Designing a nanobody against a Clostridium homing endonuclease domain

The target was a LAGLIDADG homing endonuclease domain-containing protein from Clostridium.

Target sequence: MREEDKAYIAGIIDGEGSIMLERIHKNQHPSPVVSVTSTTPELLKYLKTTLGSGTITKKTNYNKEKHKDCYTFVICYDSAINLLKDTYPYLIIKTKKLRAKMIIEEYKALTPRNGRYSEELLERKYEFYEKFRKIK

Starting nanobody, numbered sequentially along the chain: QVQLVQSGGGLVQAGGSLRLSCAASVRTFSKYDMGWYRQAPGKQRELVADIFRFGIAAYADSGKGRFTISRDNAKNTVYLQMNRLKPEDTAVYYCHAFRVKNLKNSAWGQGTQVTVSS

Computed backbone of the complex, before any changes:
């Protein structure tokens, strides 16, 4: 990905995006998620094409006379972490930069590939989620 | 690769002030986001303050309004000014350098004891 695209996408994340830890499946621990919501589908198609990953969903607008349709781009797991690594140098908003850093720095070390947690590792992971949730 | 050498700290009475310094041994210091963390006995290491590019700073609630992080890129140094210190601020303070790399993103200073007596 070109540096110009990294900087532009960071601007989109700063302005329109959310950096989250979410339970993507009911029986999983929360995982990295980046989402962008926009009424401009071309912007979200650019994200999907440029990143080569993620999904776009349409949110139904019940009052089309007053509101445009809304679309959400969502990228998860390792693809979200890679996006955060690429855009991190260009993020400006404090809370988003702190959230991105925590995910880049700590998430994989707290997430065993085989899914097996010691009591100590699980305690450290819960503390990580508590710290992350306090970044507003 | 980045070596961080801390100075400052020590014993101070409640209400007093201290300034912590951390010098980095790297030619690309301006590309690093710098920070201060602290760890009290029996507790987890916690963020105190970060300073990002363009001098943008973020503060944890515990020191907000009392602590000021700053950096001098010409001297490869980051500072933490701590005012109106409380006994609860007693901890080992660690300098932190962060830059996204392929293998290792973080470096830590050796730690500096800060003790605030009542």
């Amino acid at each position: 990905m070109r540096e110009e695209d990294k900087a532009y996408i960071a601007g989109i994340i700063d302005g329109e995006g959310s950096i989250m830890l979410e339970r993507i499946h009911k029986n999983q621990h929360p995982s990295p998620v980046v989402s962008v919501t926009s009424t401009t589908p071309e912007l979200l198609k650019y994200l999907k094409t440029t990143l080569g990953s993620g999904t776009i969903t349409k949110k139904t607008n019940y009052n089309k006379e007053k509101h445009k349709d809304c679309y959400t781009f969502v990228i998860c797991y390792d693809s979200a972490i890679n996006l955060l690594k690429d855009t991190y140098p260009y993020l400006i908003i404090k809370t988003k930069k702190l959230r991105a850093k925590m995910i880049i720095e700590e998430y994989k070390a707290l997430t065993p590939r085989n899914g097996r947690y010691s009591e100590e590792l699980l305690e450290r992971k819960y503390e990580f989620y508590e710290k992350f949730r306090k970044i507003k | 690769q980045v070596q961080l050498v801390q100075s400052g700290g020590g014993l101070v009475q409640a209400g007093g002030s201290l300034r912590l310094s951390c010098a980095a041994s790297v030619r690309t210091f301006s590309k690093y986001d710098m920070g201060w963390y602290r760890q009290a006995p029996g507790k987890q290491r916690e963020l105190v303050a970060d300073i990002f590019r363009f001098g943008i700073a973020a503060y944890a609630d515990s020191g907000k309004g009392r602590f000021t992080i700053s950096r001098d890129n010409a001297k490869n140094t980051v500072y933490l000014q701590m005012n109106r210190l409380k006994p609860e601020d007693t901890a080992v303070y660690y300098c932190h350098a962060f830059r996204v790399k392929n293998l290792k993103n973080s470096a830590w200073g050796q730690g500096t004891q800060v003790t605030v007596s009542s």

All structures and binding outcomes described here were computed predictions, and none was measured.

Round 1. In comparison to the parent sequence, at this point the starting nanobody, the binder carrying p.Asn105Glu showed a large loss of predicted affinity. Asn105, in the binder's CDR3 loop, had only grazed target Ile104. With a negatively charged glutamate there, the binder could not be placed on the target with confidence. So faint a contact did not explain so large a drop, and the replacement was discarded.

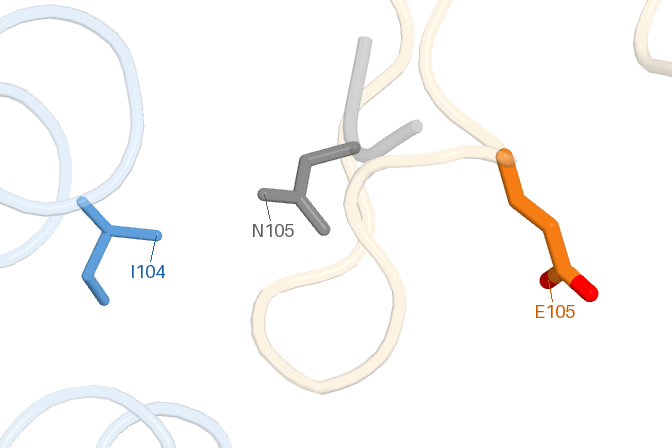
The p.Asn105Glu variant overlaid on the parent's pose near target Ile104, with the old side chain in gray, the new one in orange and target residues in blue. Here and below, any dashes link polar atoms that lie close in one sampled model; some don't hold up in repeat predictions, and the text doesn't count them.

Round 2. When p.Phe98Leu/p.Val100Leu/p.Ser106Asp went into the binder's CDR3, predicted affinity fell sharply. Phe98 had rested against target Tyr88, Lys101, Ile104 and Glu105, Val100 against target Lys85, Tyr88 and Ile104, and Ser106 had hydrogen-bonded to target Glu105. No reliable binding mode remained. The leucines may have fitted this patch poorly, or the aspartate may have repelled Glu105, but the effects could not be separated. The parent stayed.

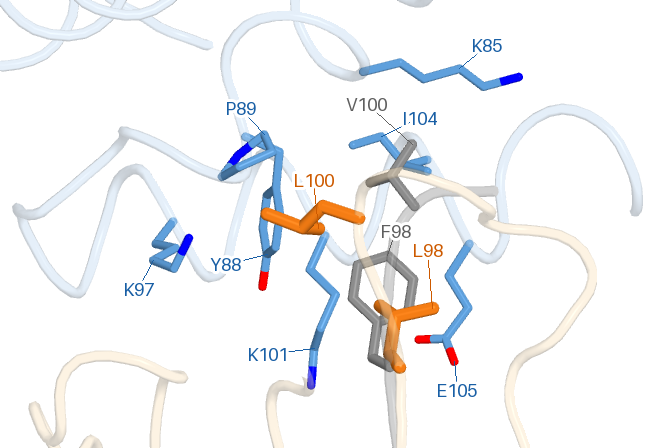
The p.Phe98Leu/p.Val100Leu side chains overlaid on the parent's pose, with target Lys85, Tyr88, Lys101, Ile104 and Glu105.

Round 3. The pair p.Phe52Asp/p.Asn105Glu was expected to lower affinity steeply. Phe52, in the binder's CDR2, had lain against target Lys97 and Leu98, and the variant had no dependable pose. Because p.Asn105Glu had produced a similar drop alone, this said little about aspartate at position 52. Neither replacement was kept.

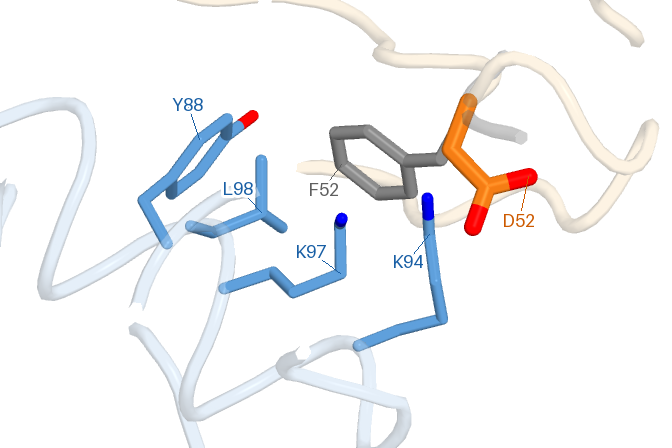
The p.Phe52Asp replacement, with target Tyr88, Lys94, Lys97 and Leu98.

Round 4. Compared with the parent sequence, the binder carrying p.Phe52Leu/p.Ile56Thr/p.Ser106Leu showed much weaker predicted binding. These positions had supplied Phe52's contacts with target Lys97 and Leu98, Ile56's packing against target Lys94, and Ser106's hydrogen bond to target Glu105. The replacements shrank both nonpolar CDR2 side chains and removed the serine hydroxyl. With the resulting complex uncertain, no single cause stood out, and the set was dropped.

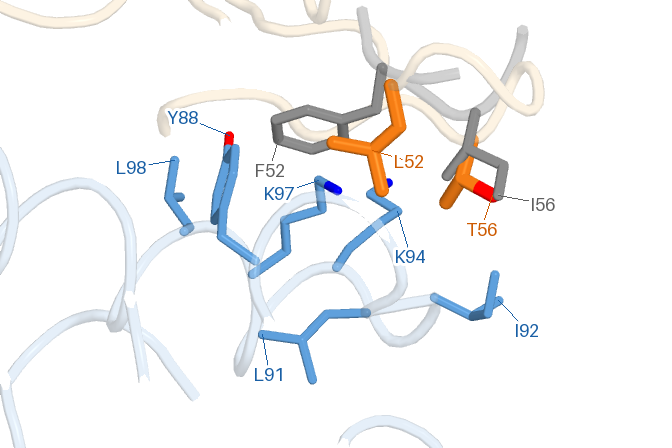
The p.Phe52Leu/p.Ile56Thr replacements, with target Ile92, Lys94, Lys97 and Leu98.

Round 5. When p.Phe52Val/p.Ala57Pro was put into CDR2, modelled affinity fell a long way. Binder Ala57 had made a backbone hydrogen bond to target Lys94. Proline restricts the backbone and lacks an amide hydrogen, so it may have disturbed the loop, while valine offered less surface than Phe52 to target Lys97 and Leu98. There was no trustworthy pose in which to check either idea, and the parent was retained.

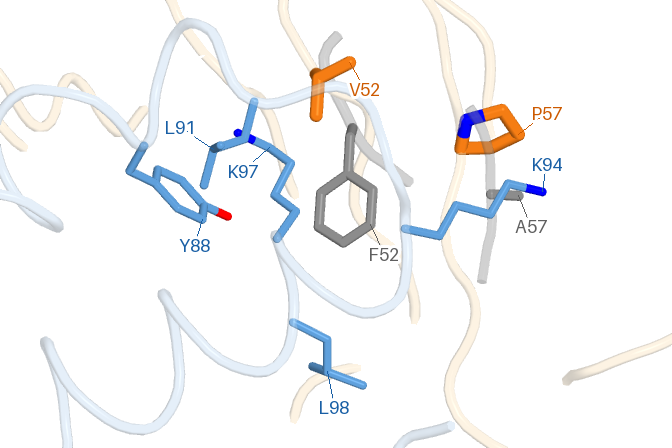
The p.Phe52Val/p.Ala57Pro replacements, with target Lys94, Lys97 and Leu98.

Round 6. The replacement p.Ile56Tyr was expected to leave affinity about intact. Where binder Ile56 had packed against target Lys94, the tyrosine only brushed Lys94 and the loop residue Ile92. Binder Ala58 also lost touch with target Leu98. The position apparently had room for a ring but gained nothing from it, so isoleucine stayed.

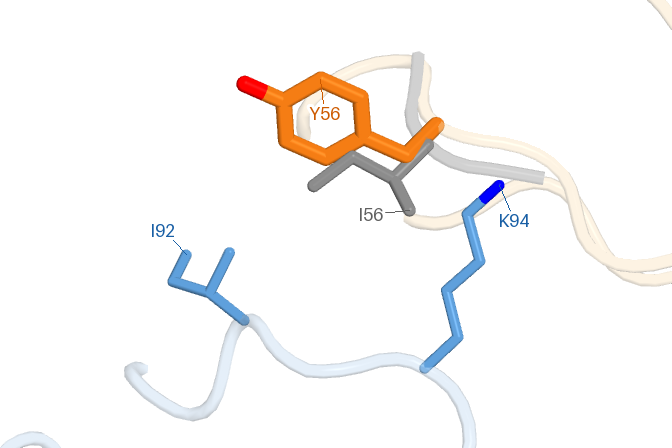
The p.Ile56Tyr replacement, with target Ile92 and Lys94.

Round 7. Relative to the parent sequence, the binder carrying p.Arg53Phe/p.Ile56Asp/p.Ser106Arg showed a large predicted loss of affinity. Arg53, in CDR2, had hydrogen-bonded to the backbone of target Pro89, which a phenylalanine side chain cannot do. On paper, Asp56 complemented target Lys94 and Arg106 complemented target Glu105, yet no convincing complex emerged. Pairing opposite charges was not enough in this combination, which was set aside.

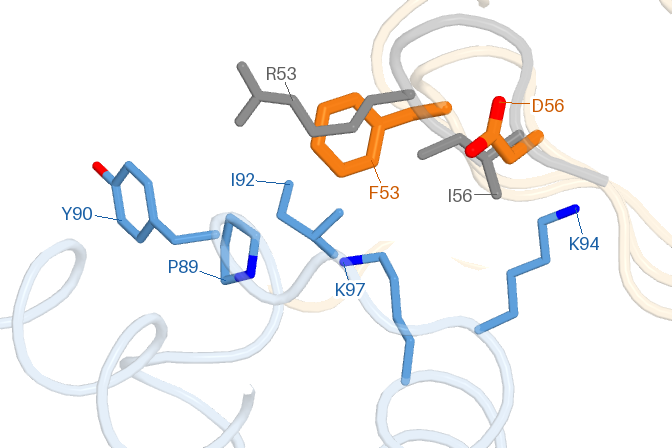
The p.Arg53Phe/p.Ile56Asp replacements, with target Pro89, Ile92, Lys94 and Lys97.

Round 8. With p.Ala57Leu/p.Phe98Lys/p.Asn105Tyr in the binder, computed affinity dropped heavily. Bulkier residues replaced Ala57, beside target Lys94, and Asn105, beside target Ile104, and the binder's placement became unreliable. Lys98 was a plausible suspect, since it put a positive charge where a ring had lain against target Tyr88, Ile104 and the positively charged Lys101. It was not tested alone, and all three were discarded.

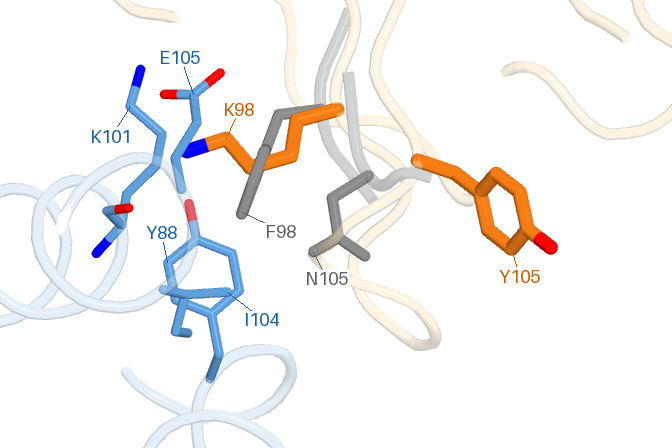
The p.Phe98Lys/p.Asn105Tyr side chains overlaid on the parent's pose, with target Tyr88, Lys101, Ile104 and Glu105.

Round 9. On its own, p.Phe52Leu was expected to lower affinity greatly. The binder's ring against target Lys97 and Leu98 gave way to a smaller, branched side chain, and no credible pose was found. Leucine presumably gave up some packing without offering any polar interaction in return. This replacement could have accounted for the drop in round 4 by itself. The parent was unchanged.

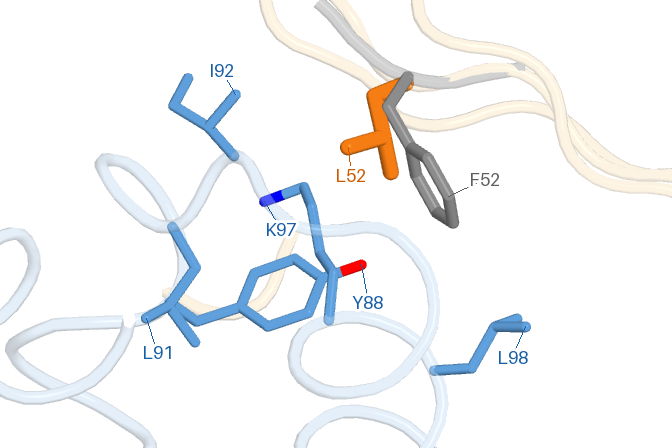
The p.Phe52Leu variant overlaid on the parent's pose, with target Tyr88, Lys97 and Leu98.

Round 10. In comparison to the parent sequence, the binder carrying p.Ile56Lys/p.Ser106Asp showed a steep loss of modelled affinity. Ile56 had contacted target Lys94 and Ser106 had bonded to target Glu105, so each replacement brought a charge toward another of the same sign. Repulsion was a reasonable guess, although the variant had no well-defined pose to confirm it. The pair was dropped.

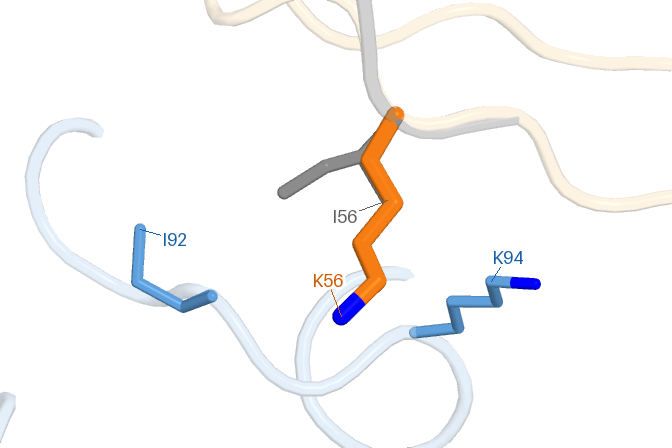
The p.Ile56Lys side chain overlaid on the parent's pose, with target Ile92 and Lys94.

Round 11. When p.Phe54Asp/p.Ile56Met/p.Val100Ser went into the binder, predicted affinity fell sharply. Phe54 had covered target Ile92, Ile56 had met target Lys94, and Val100 had sat against target Lys85, Tyr88 and Ile104. Turning two of these polar probably cost nonpolar contact in both CDR2 and CDR3, though the individual shares were unknown. The variant could not be positioned reliably and was not kept.

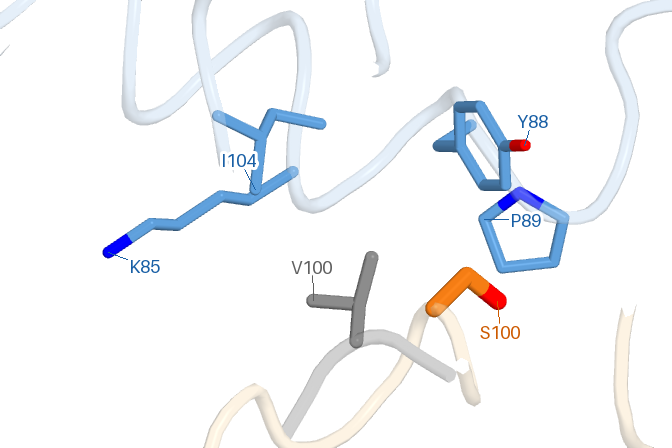
The p.Val100Ser side chain overlaid on the parent's pose, with target Lys85, Tyr88, Pro89 and Ile104.

Round 12. The pair p.Phe52Asp/p.Asn102Arg was expected to raise affinity greatly. In place of phenylalanine's packing on target Lys97 and Leu98, Asp52 formed salt bridges to target Lys94 and Lys97. Binder Asp50 also bridged to Lys94, whose backbone hydrogen-bond partner shifted from binder Ala57 to Ile56. Framework Leu47 picked up target Leu98 as binder Ala58 let go. Position 102, in CDR3, had no persistent target contact before or after. Matching acids to the lysines looked the likelier explanation, but neither replacement was isolated. This variant became the parent sequence.

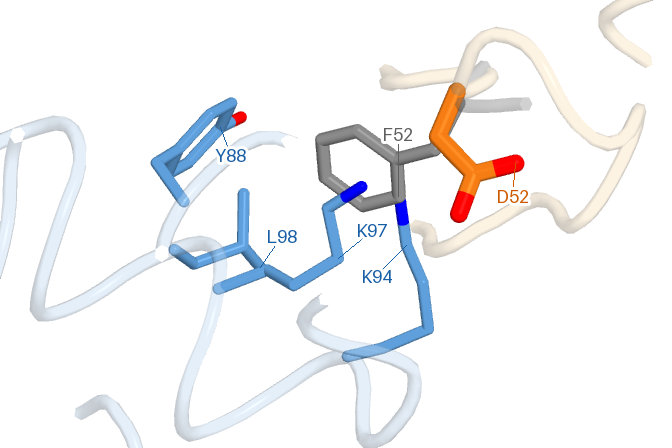
The p.Phe52Asp replacement, with target Tyr88, Lys94, Lys97 and Leu98.

Round 13. Compared with the new parent sequence, the binder carrying p.Arg53Ser showed a gain in predicted affinity. Arginine's hydrogen bond to the backbone of target Pro89 disappeared, and serine made no lasting target contact, so the contacts did not explain the gain. Removing a positive charge near a lysine-rich surface may have helped. The replacement was carried forward.

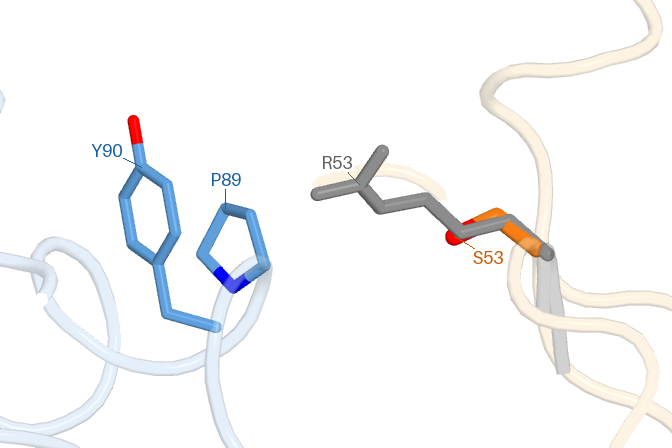
The p.Arg53Ser replacement, with target Pro89 and Tyr90.

Round 14. When p.Ser106Ala was put into the binder, predicted affinity held about level. Serine's hydrogen bond to target Glu105 became a simple packing contact from alanine's methyl group. The hydroxyl therefore seemed dispensable, at least with a similarly small residue in its place. With no clear gain, Ser106 was retained.

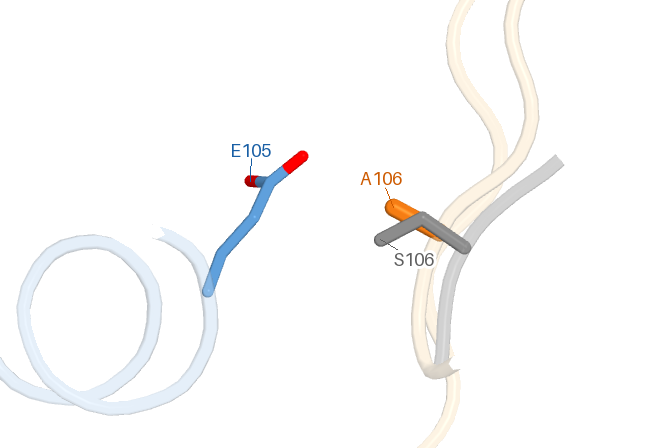
The p.Ser106Ala replacement, with target Glu105.

Round 15. Tried on the updated parent sequence, p.Asn105Glu was expected to lower affinity. The asparagine's light touch on target Ile104 was lost, and glutamate found no steady partner. Over in CDR2, binder Ile56 lost its backbone hydrogen bond to target Lys94. The effect was milder than in round 1 and may have been indirect. The replacement was not adopted.

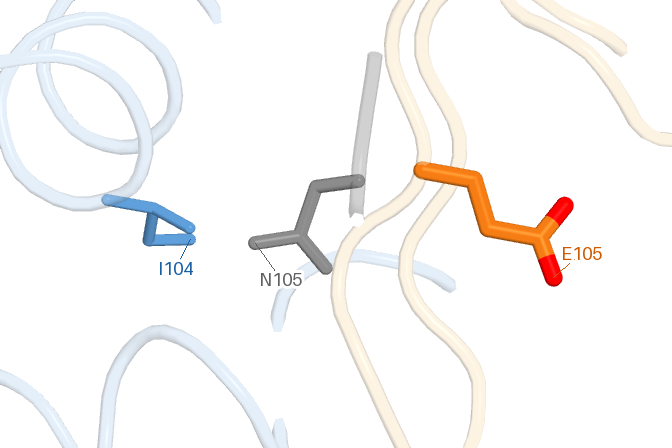
The p.Asn105Glu replacement, with target Ile104.

Round 16. Relative to the parent sequence, the binder carrying p.Asp33Ile/p.His96Lys showed a loss of predicted affinity. Asp33, in CDR1, had packed against and hydrogen-bonded to target Tyr88 and formed a salt bridge with target Lys97. His96, in CDR3, had hydrogen-bonded to target Glu105. The variant bound in a different pose, with Ile33 against target Tyr126 and Lys96 touching target Glu119 and bridging to Glu123. The original polar pair may have helped hold the binder in place, and both residues stayed.

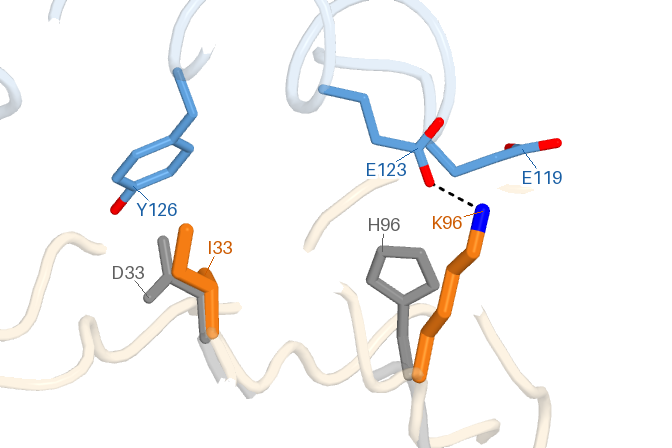
The p.Asp33Ile/p.His96Lys replacements, with the parent overlaid on the variant's pose, beside target Glu119, Glu123 and Tyr126.

Round 17. With p.Lys101Ser/p.Lys104Ile/p.Asn105Glu in CDR3, predicted affinity rose. Neither binder lysine had made a steady target contact, and neither did the new Ser101 or Glu105. The binder's Ile104, however, packed against target Lys85 and the target's own Ile104. Binder Tyr37 regained a hydrogen bond to target Lys101, binder Arg45 made a backbone hydrogen bond to target Lys131, and binder Asp52 added packing on target Lys94. Extra nonpolar contact and less positive charge may both have helped, but no replacement could be credited separately, and p.Asn105Glu had been unfavorable alone. All three were kept.

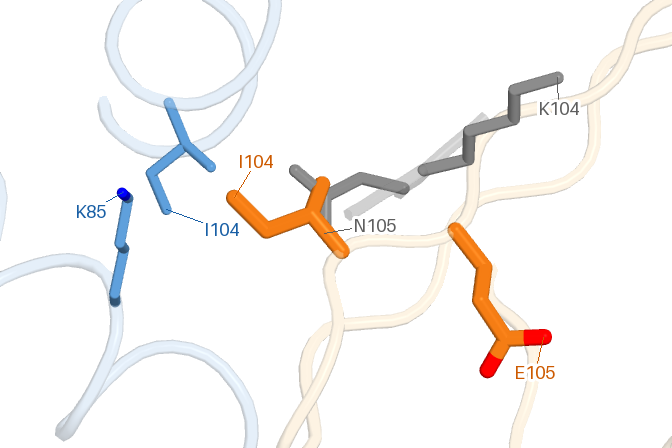
The p.Lys104Ile/p.Asn105Glu replacements, with the parent overlaid on the variant's pose, beside target Lys85 and Ile104.

The best design overall came from round 17 and carried p.Phe52Asp/p.Arg53Ser/p.Lys101Ser/p.Asn102Arg/p.Lys104Ile/p.Asn105Glu. It was predicted to bind far better than the starting nanobody, through a confidently modelled interface.

Final sequence: QVQLVQSGGGLVQAGGSLRLSCAASVRTFSKYDMGWYRQAPGKQRELVADIDSFGIAAYADSGKGRFTISRDNAKNTVYLQMNRLKPEDTAVYYCHAFRVSRLIESAWGQGTQVTVSS

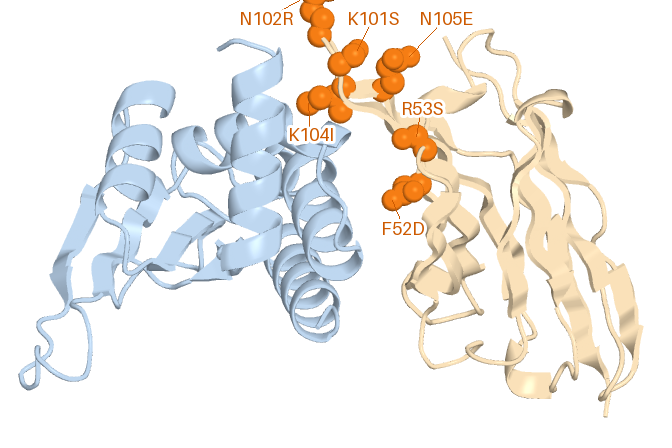
The whole final complex, with the target in pale blue, the binder in pale orange and the side chains that differ from the start as orange spheres.

On this largely helical, lysine-rich face, the predictions favored acidic side chains at binder positions 33, 50 and 52, which together met target Lys94, Lys97 and Lys101. They favored hydrogen-bonding partners for target Lys101 and Glu105, supplied by binder Tyr37 and His96. Around these sat nonpolar contacts: binder Phe98, Val100 and Ile104 over the patch formed by target Lys85, Tyr88 and Ile104, binder Phe54 on target Ile92, and binder Leu47 on target Leu98. Serine was preferred to arginine at binder position 53, while position 56 accepted isoleucine or tyrosine and position 106 accepted serine or alanine.

The predictions disfavored leucine at binder position 52, and glutamate at 105 as a lone change. More tentatively, because the evidence came from combined replacements, they argued against removing Asp33 and His96, making positions 54, 98 or 100 polar, and placing like charges opposite target Lys94 or Glu105.